The surface covered by this nanobody was a stretch of β-strands and adjoining loops on the cyanophage baseplate Pam3 plug gp18 domain-containing protein from Alcaligenaceae. All structures and outcomes described here were computed, and none was tested by experiment. Residues are numbered sequentially along each chain, not by an antibody scheme.

Target sequence: MIEITLKAGSANAHQRFTQRLGDNLLEFRVNYLAYQEVPLWVLDIYRDGAPVALGLGLNSGAVMTEGYNLPDDIGRLIFVGAEATLDNLGKDNHLVWLPA

Starting nanobody: QVQLQESGGGLVQAGESLRLSCAASGGTLSTYNVGWFRQAPGKEREFVASIIWDDGFTYAMDFVKGRFTISRDNSKNTLYLQMNSLKPEDTAVYYCAADRGRVITASSSNVDYWGQGTQVTVSS

Here is the predicted structure of the unmutated complex.
């Protein structure tokens, strides 16, 4: 089990980083979409510059690895804790990877 | 559709332990996201703990961390809550919950199925 570090606040409203999950090296892009009626944090996942999963809402209880074109051996990527706000991301909630 | 029935509640003294059970029928709990909530008199129902059935990953609120342990038994189709070091503020009706779409967490959401609840009363 690995918790993936996320950064809160407007200074981090557009963050990207490389994350290894098992044998898979992925790029995570996390963006806060402030202009929508209900603002939210969104995760996009790339591998070797190609999109693997786009538009994953970081909603409490989400299982982001179902129904997407991820490697079968990736395991599960879940978001738990309080609903994400601009200022609480990664503080009151957790993006967690559970290996296969 | 699954039906949930809690048991194991009762009256205990502060510092004692209880184990709650949630037996399911009409469905297999391993295909759901499951967890425990509680509701004290005059308060809204609040999340306590959840478990990912296959992985055994657990998430619990800070107010019960280290005291309560959520677990499951696949052969009995049953979810458990072991409650140690009970305090009067743990007095509540405890509910089992199951949802098909989301991991059960602290945030307010529509949970698909609720049990009827079991009363836990902790006296000082």
């Amino acid at each position: 089990m690995i918790e993936i570090t996320l950064k809160a606040g407007s200074a981090n409203a557009h963050q990207r980083f490389t994350q290894r999950l098992g044998d898979n090296l992925l790029e995570f892009r996390v963006n806060y979409l402030a202009y929508q009626e209900v603002p939210l944090w969104v995760l996009d996942i790339y591998r070797d510059g190609a999109p693997v999963a786009l538009g994953l809402g970081l909603n409490s209880g989400a299982v982001m690895t179902e129904g997407y074109n991820l490697p079968d051996d990736i395991g599960r990527l879940i978001f738990v804790g309080a609903e994400a706000t601009l200022d609480n991301l990664g503080k009151d909630n957790h993006l967690v990877w559970l290996p296969a | 559709q699954v039906q949930l029935q809690e048991s194991g509640g009762g009256l205990v003294q502060a510092g004692e332990s209880l184990r709650l059970s949630c037996a399911a029928s009409g469905g297999t709990l391993s295909t759901y996201n499951v967890g425990w909530f509680r509701q004290a008199p005059g308060k809204e129902r609040e999340f306590v703990a959840s478990i990912i059935w296959d992985d055994g990953f657990t998430y619990a609120m800070d107010f019960v961390k280290g005291r309560f342990t959520i677990s499951r038994d696949n052969s009995k189709n049953t979810l458990y809550l072991q409650m140690n070091s009970l305090k009067p503020e743990d007095t509540a009706v405890y509910y089992c919950a199951a949802d098909r779409g989301r991991v059960i967490t602290a945030s307010s959401s529509n949970v698909d199925y609720w049990g009827q609840g079991t009363q836990v009363t902790v006296s000082s």

In the starting model, the binder's CDR2 loop (Ile52, Asp55, Phe57 and Tyr59) lay over target residues including Ile78, Val80, Val96 and Leu98, and Asp55 formed a salt bridge with target Arg76. CDR3 (Arg102, Val103, Thr105 and Ser107) reached target Ser60, Gly61, Val80 and Glu83. Each step mutated the working design, meaning the best one so far, and was compared with it.

The first step changed alanine 106 to glutamine in CDR3, and predicted affinity rose sharply. Alanine had only grazed target Gly81, whereas glutamine packed against both Gly81 and Ala82. These small loop residues leave their backbone exposed, and the longer side chain probably supplied the reach needed to cover it. Binder Val103 also gained contact with target Val80. Gln106 entered the working design.

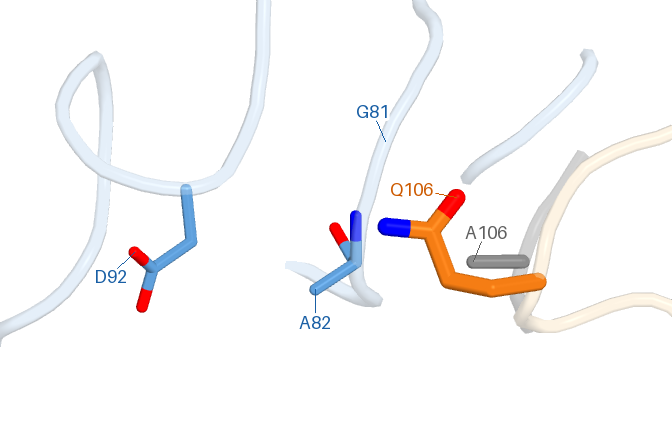
Alanine 106 to glutamine near target Gly81, Ala82 and Asp92, with the old side chain gray, the new one orange and target residues blue. The close-ups each come from a single predicted structure, whose polar contacts are dashed; the discussion ignores those that don't recur across predictions.

Mutating threonine 105 to glutamate, also in CDR3, gave a design far inferior by the score. Threonine had done two jobs, hydrogen bonding to target Ser60 and packing against Val80. The variant could not be placed confidently on the target, so its contacts were unknown. A long, charged side chain was probably ill suited to a close fit beside a hydrophobic residue. Thr105 stayed.

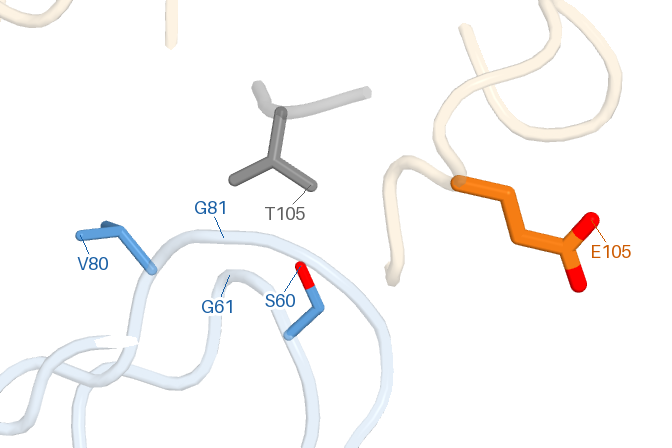
Threonine 105 to glutamate, overlaid on the earlier pose, with target Ser60, Gly61 and Val80.

Valine 103 to isoleucine and serine 107 to phenylalanine came together, and predicted affinity fell steeply. Val103 had shared a backbone hydrogen bond with target Gly61 and packed on Gly61 and Val80. Ser107 had rested against target Glu83, hydrogen bonded to its backbone. No reliable binding mode emerged. Both mutations added bulk and phenylalanine removed a hydroxyl, but their effects could not be separated. Neither was kept.

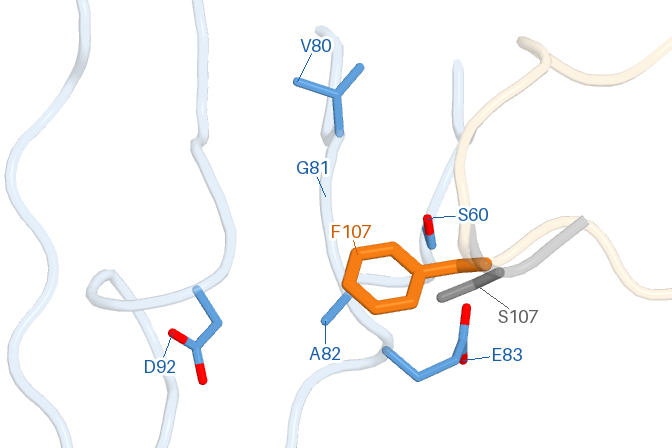
Serine 107 to phenylalanine, overlaid on the earlier pose, with target Gly81, Ala82 and Glu83.

In CDR2, isoleucine 52 to proline proved far inferior by the score. Isoleucine had packed against target Ile78, and the variant's position on the target was uncertain. Proline restricts the backbone and has no amide hydrogen, so it may have distorted the start of the loop. It was discarded.

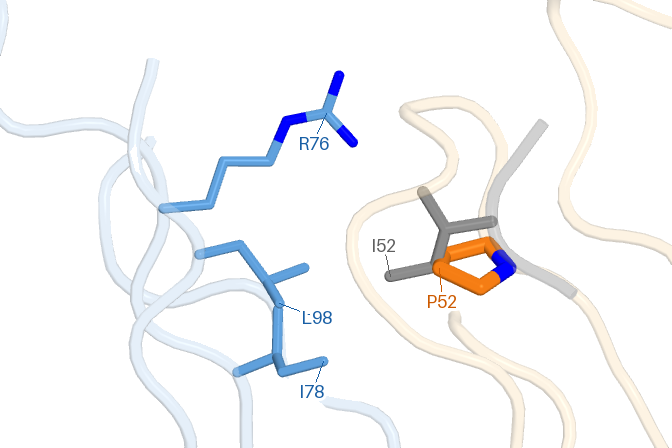
Isoleucine 52 to proline, overlaid on the earlier pose, with target Arg76, Ile78 and Leu98.

With phenylalanine 57 to proline, predicted affinity dropped a long way. This CDR2 ring had spanned target Met1, Ile78, Val80, Val96 and Leu98, a broad hydrophobic patch. The mutant had no dependable pose. Proline could hardly cover the same area and may also have bent the loop, so the working design retained phenylalanine.

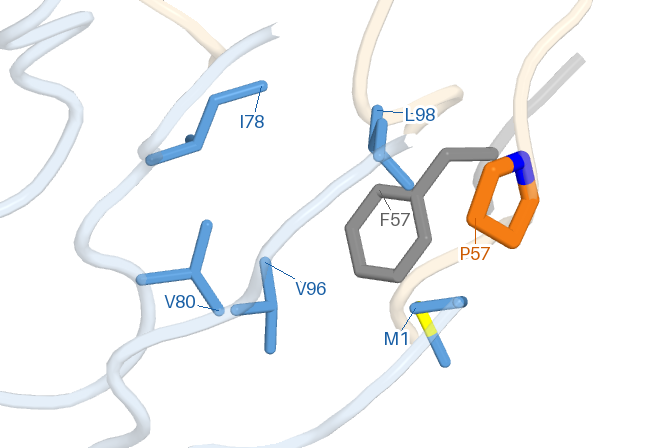
Phenylalanine 57 to proline beside target Met1, Ile78, Val80, Val96 and Leu98.

The next step, glycine 101 to arginine in CDR3, was superior by the score. Glycine had made no consistent contact with the target, and arginine only brushed target Val63, too little to explain the gain. Replacing a flexible glycine may have steadied the loop, though the contacts could not show this. Arg101 was carried forward.

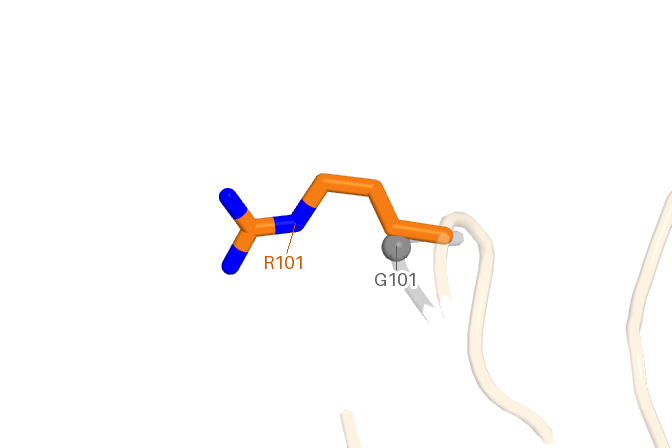
Glycine 101 to arginine, with no target residue near enough to be drawn.

Changing isoleucine 52 to leucine left predicted affinity essentially level. Leucine packed against target Ile78 just as isoleucine had. The two are equal in size and differ in branching, which this contact apparently tolerated. The working design kept Ile52.

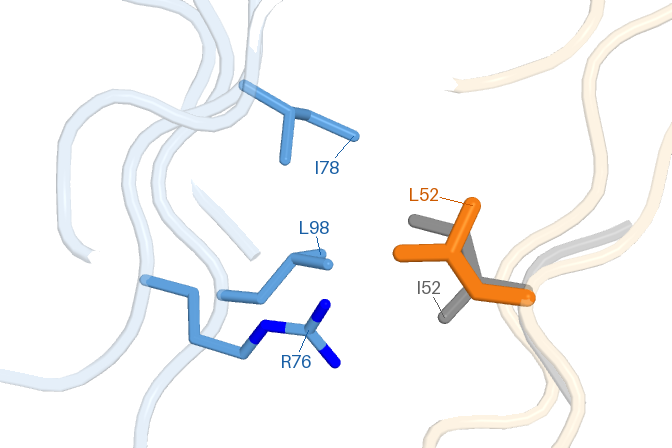
Isoleucine 52 to leucine beside target Arg76, Ile78 and Leu98.

Serine 107 to tyrosine, made alone, was far inferior by the score. Serine's close fit and hydrogen bond to the backbone of target Glu83 gave way to a complex that could not be modelled with confidence. Tyrosine also has a hydroxyl, but at the far end of a large ring, which suggested that this position lacked room for an aromatic group. Ser107 remained.

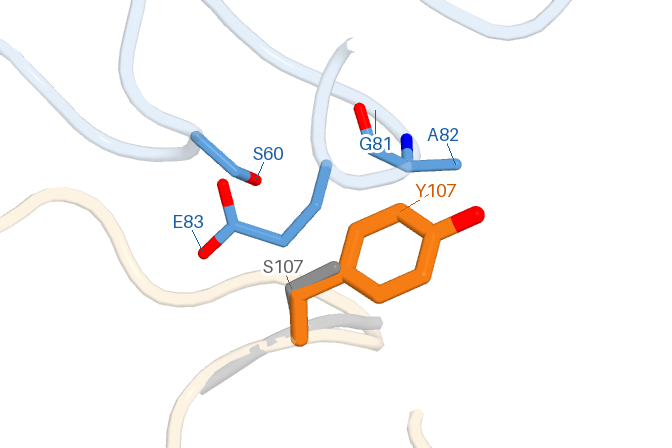
Serine 107 to tyrosine, overlaid on the earlier pose, with target Gly81, Ala82 and Glu83.

Predicted affinity also fell heavily with isoleucine 52 to phenylalanine. Where isoleucine had lain against target Ile78, the ring yielded no trustworthy arrangement. Since leucine had been tolerated, hydrophobicity alone seemed insufficient, and the larger, rigid side chain probably crowded the interface. The mutation was dropped.

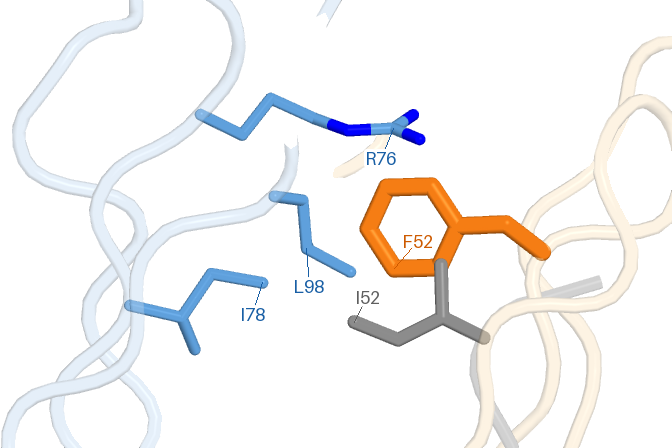
Isoleucine 52 to phenylalanine beside target Arg76, Ile78 and Leu98.

Serine 107 to asparagine was about equal to the working design by the score. Asparagine hydrogen bonded to target Glu83, replacing serine's backbone bond and packing there, while binder Tyr59 picked up contact with target His94. A compact polar group evidently could serve where tyrosine could not. With no clear gain, serine was retained.

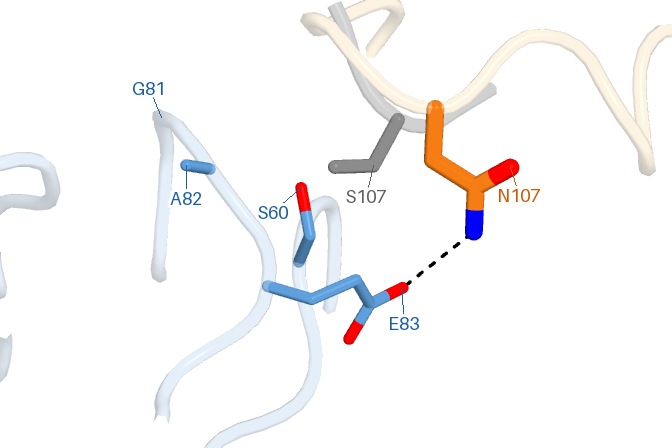
Serine 107 to asparagine near target Ser60, Ala82 and Glu83.

A double mutation in CDR2, phenylalanine 57 to lysine with tyrosine 59 to serine, brought a large fall in predicted affinity. Phe57 had covered target Met1, Ile78, Val96 and Leu98, and Tyr59 had covered Val80 and Gly81. Without the two rings, no convincing pose was found. A charge over hydrophobic strands and a much shorter neighbor were both plausible causes, and the step did not distinguish them. Both were rejected.

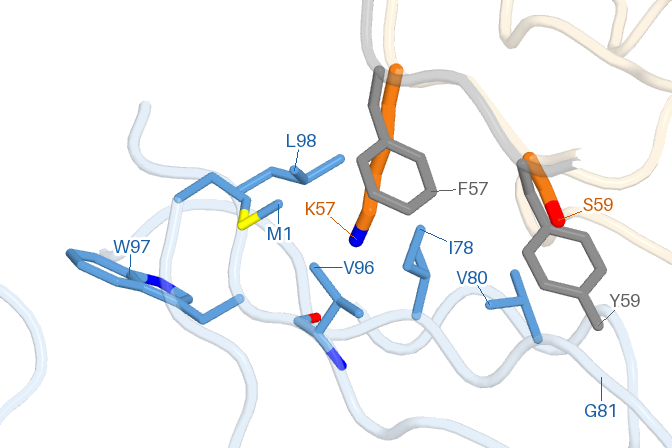
Phenylalanine 57 to lysine and tyrosine 59 to serine, overlaid on the earlier pose, with target Ile78, Val80, Gly81, Val96 and Leu98.

Tyrosine 59 to histidine was inferior by the score. Histidine still packed on target Val80 but no longer reached Gly81. Its smaller, more polar ring probably covered less of the place where the strand ran into the loop. Tyr59 stayed.

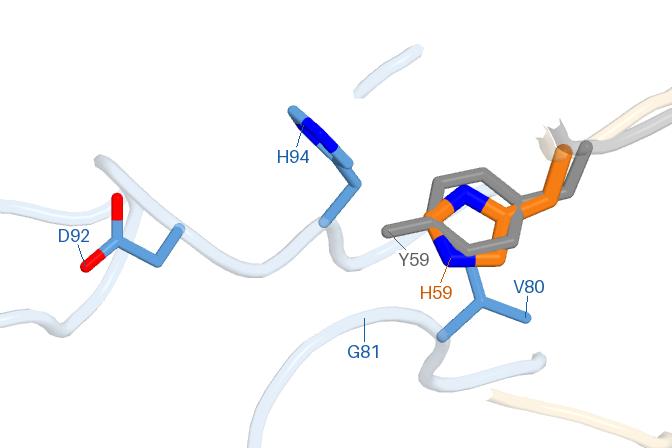
Tyrosine 59 to histidine near target Val80, Gly81 and His94.

When the step was arginine 102 to tyrosine, predicted affinity fell. Both side chains packed on target Gly61 from CDR3, but only arginine hydrogen bonded to the backbone of Ser60. Binder Val103 also lost its contact with target Val80. Arginine's flexible reach and hydrogen bond donors may have helped seat this part of the loop, and it was kept.

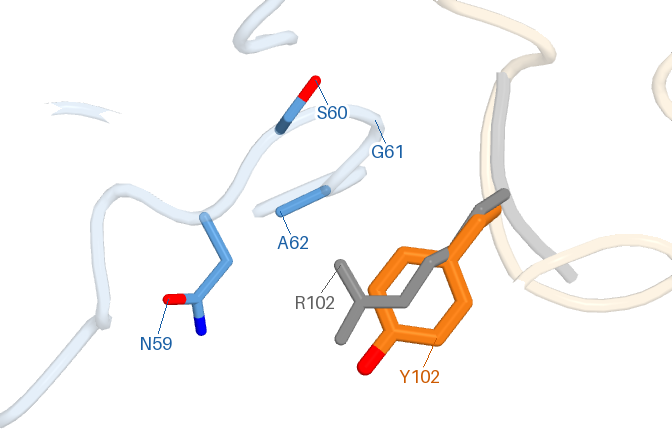
Arginine 102 to tyrosine beside target Asn59, Ser60 and Gly61.

Phenylalanine 57 to glutamine, paired with serine 107 to threonine, was far inferior by the score. The original residues had covered the hydrophobic patch around target Val96 and bonded to the backbone of target Glu83, respectively. The variant's placement was unreliable. Glutamine put a polar amide over nonpolar residues, while threonine added a methyl branch in a possibly tight space. Either could have been responsible, and neither was adopted.

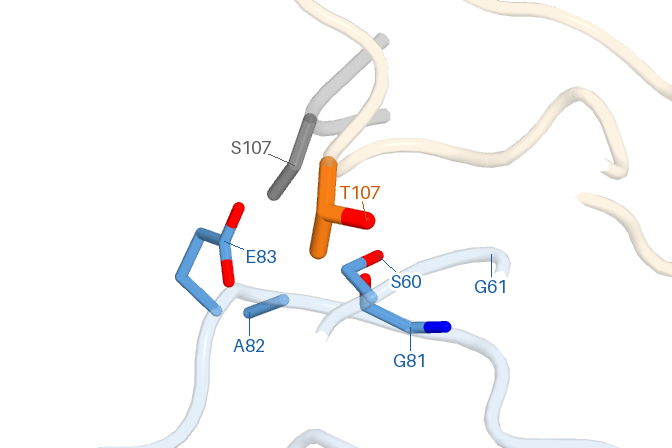
Serine 107 to threonine, overlaid on the earlier pose, with target Gly81, Ala82 and Glu83.

Phenylalanine 57 to tyrosine raised predicted affinity. The new ring kept the packing on target Met1, Ile78, Val96 and Leu98. Elsewhere, binder Tyr59 gained contact with target His94 and binder Val103 with target Ile78, while the salt bridge from binder Asp55 to target Arg76 disappeared. The hydroxyl made no identified hydrogen bond, so the gain may have come from a small resettling of the interface. Tyr57 joined the working design.

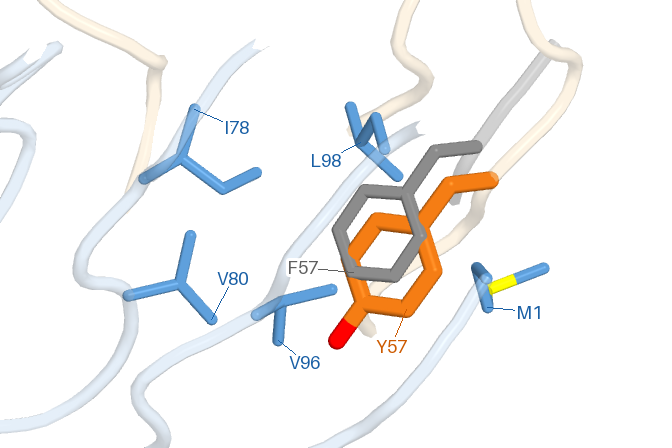
Phenylalanine 57 to tyrosine beside target Met1, Ile78, Val96 and Leu98.

Isoleucine 52 to valine, together with isoleucine 104 to leucine, was superior by the score. Ile52 had by then been touching target Ile78 and Leu98, and the shorter valine touched only Leu98. Position 104 in CDR3 had no steady target contact before or after, and the two contacts gained in the previous step were lost. The contacts therefore did not explain the improvement, and neither mutation could be credited alone. Both were carried forward.

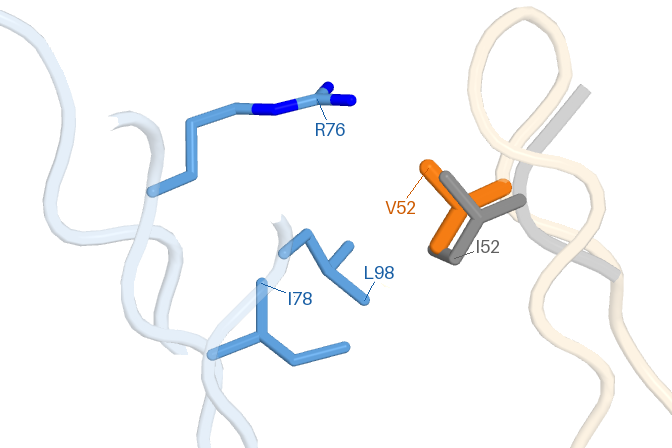
Isoleucine 52 to valine beside target Arg76, Ile78 and Leu98.

That design was the best overall. It differed from the start by Val52, Tyr57, Arg101, Leu104 and Gln106, had a confidently modelled interface, and was far superior to the starting nanobody by the score.

Final nanobody: QVQLQESGGGLVQAGESLRLSCAASGGTLSTYNVGWFRQAPGKEREFVASIVWDDGYTYAMDFVKGRFTISRDNSKNTLYLQMNSLKPEDTAVYYCAADRRRVLTQSSSNVDYWGQGTQVTVSS

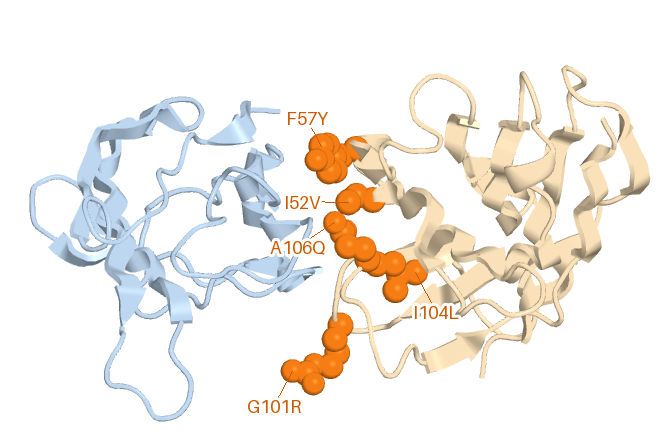
The whole final complex, with the target pale blue, the binder pale orange and side chains that differ from the start as orange spheres.

In CDR2, the predictions favored aromatic cover for the target's hydrophobic strands: tyrosine at binder position 57 over Met1, Ile78, Val96 and Leu98, and tyrosine at 59 over Val80 and Gly81. Position 52 suited a modest aliphatic side chain. The salt bridge to target Arg76 appeared dispensable.

In CDR3, they favored close contact with the target's backbone and small residues. Arg102 and Thr105 hydrogen bonded to target Ser60, Val103 paired with the backbone of target Gly61, Gln106 covered target Gly81 and Ala82, and a compact polar residue at 107 bonded to target Glu83. Arginine was preferred to glycine at 101 despite scant contact.

The predictions argued against proline at 52 or 57, large rings at 52 or 107, glutamate at 105, histidine at 59 and tyrosine at 102. Lysine and glutamine at 57 also looked unpromising, though each was tried only alongside another mutation.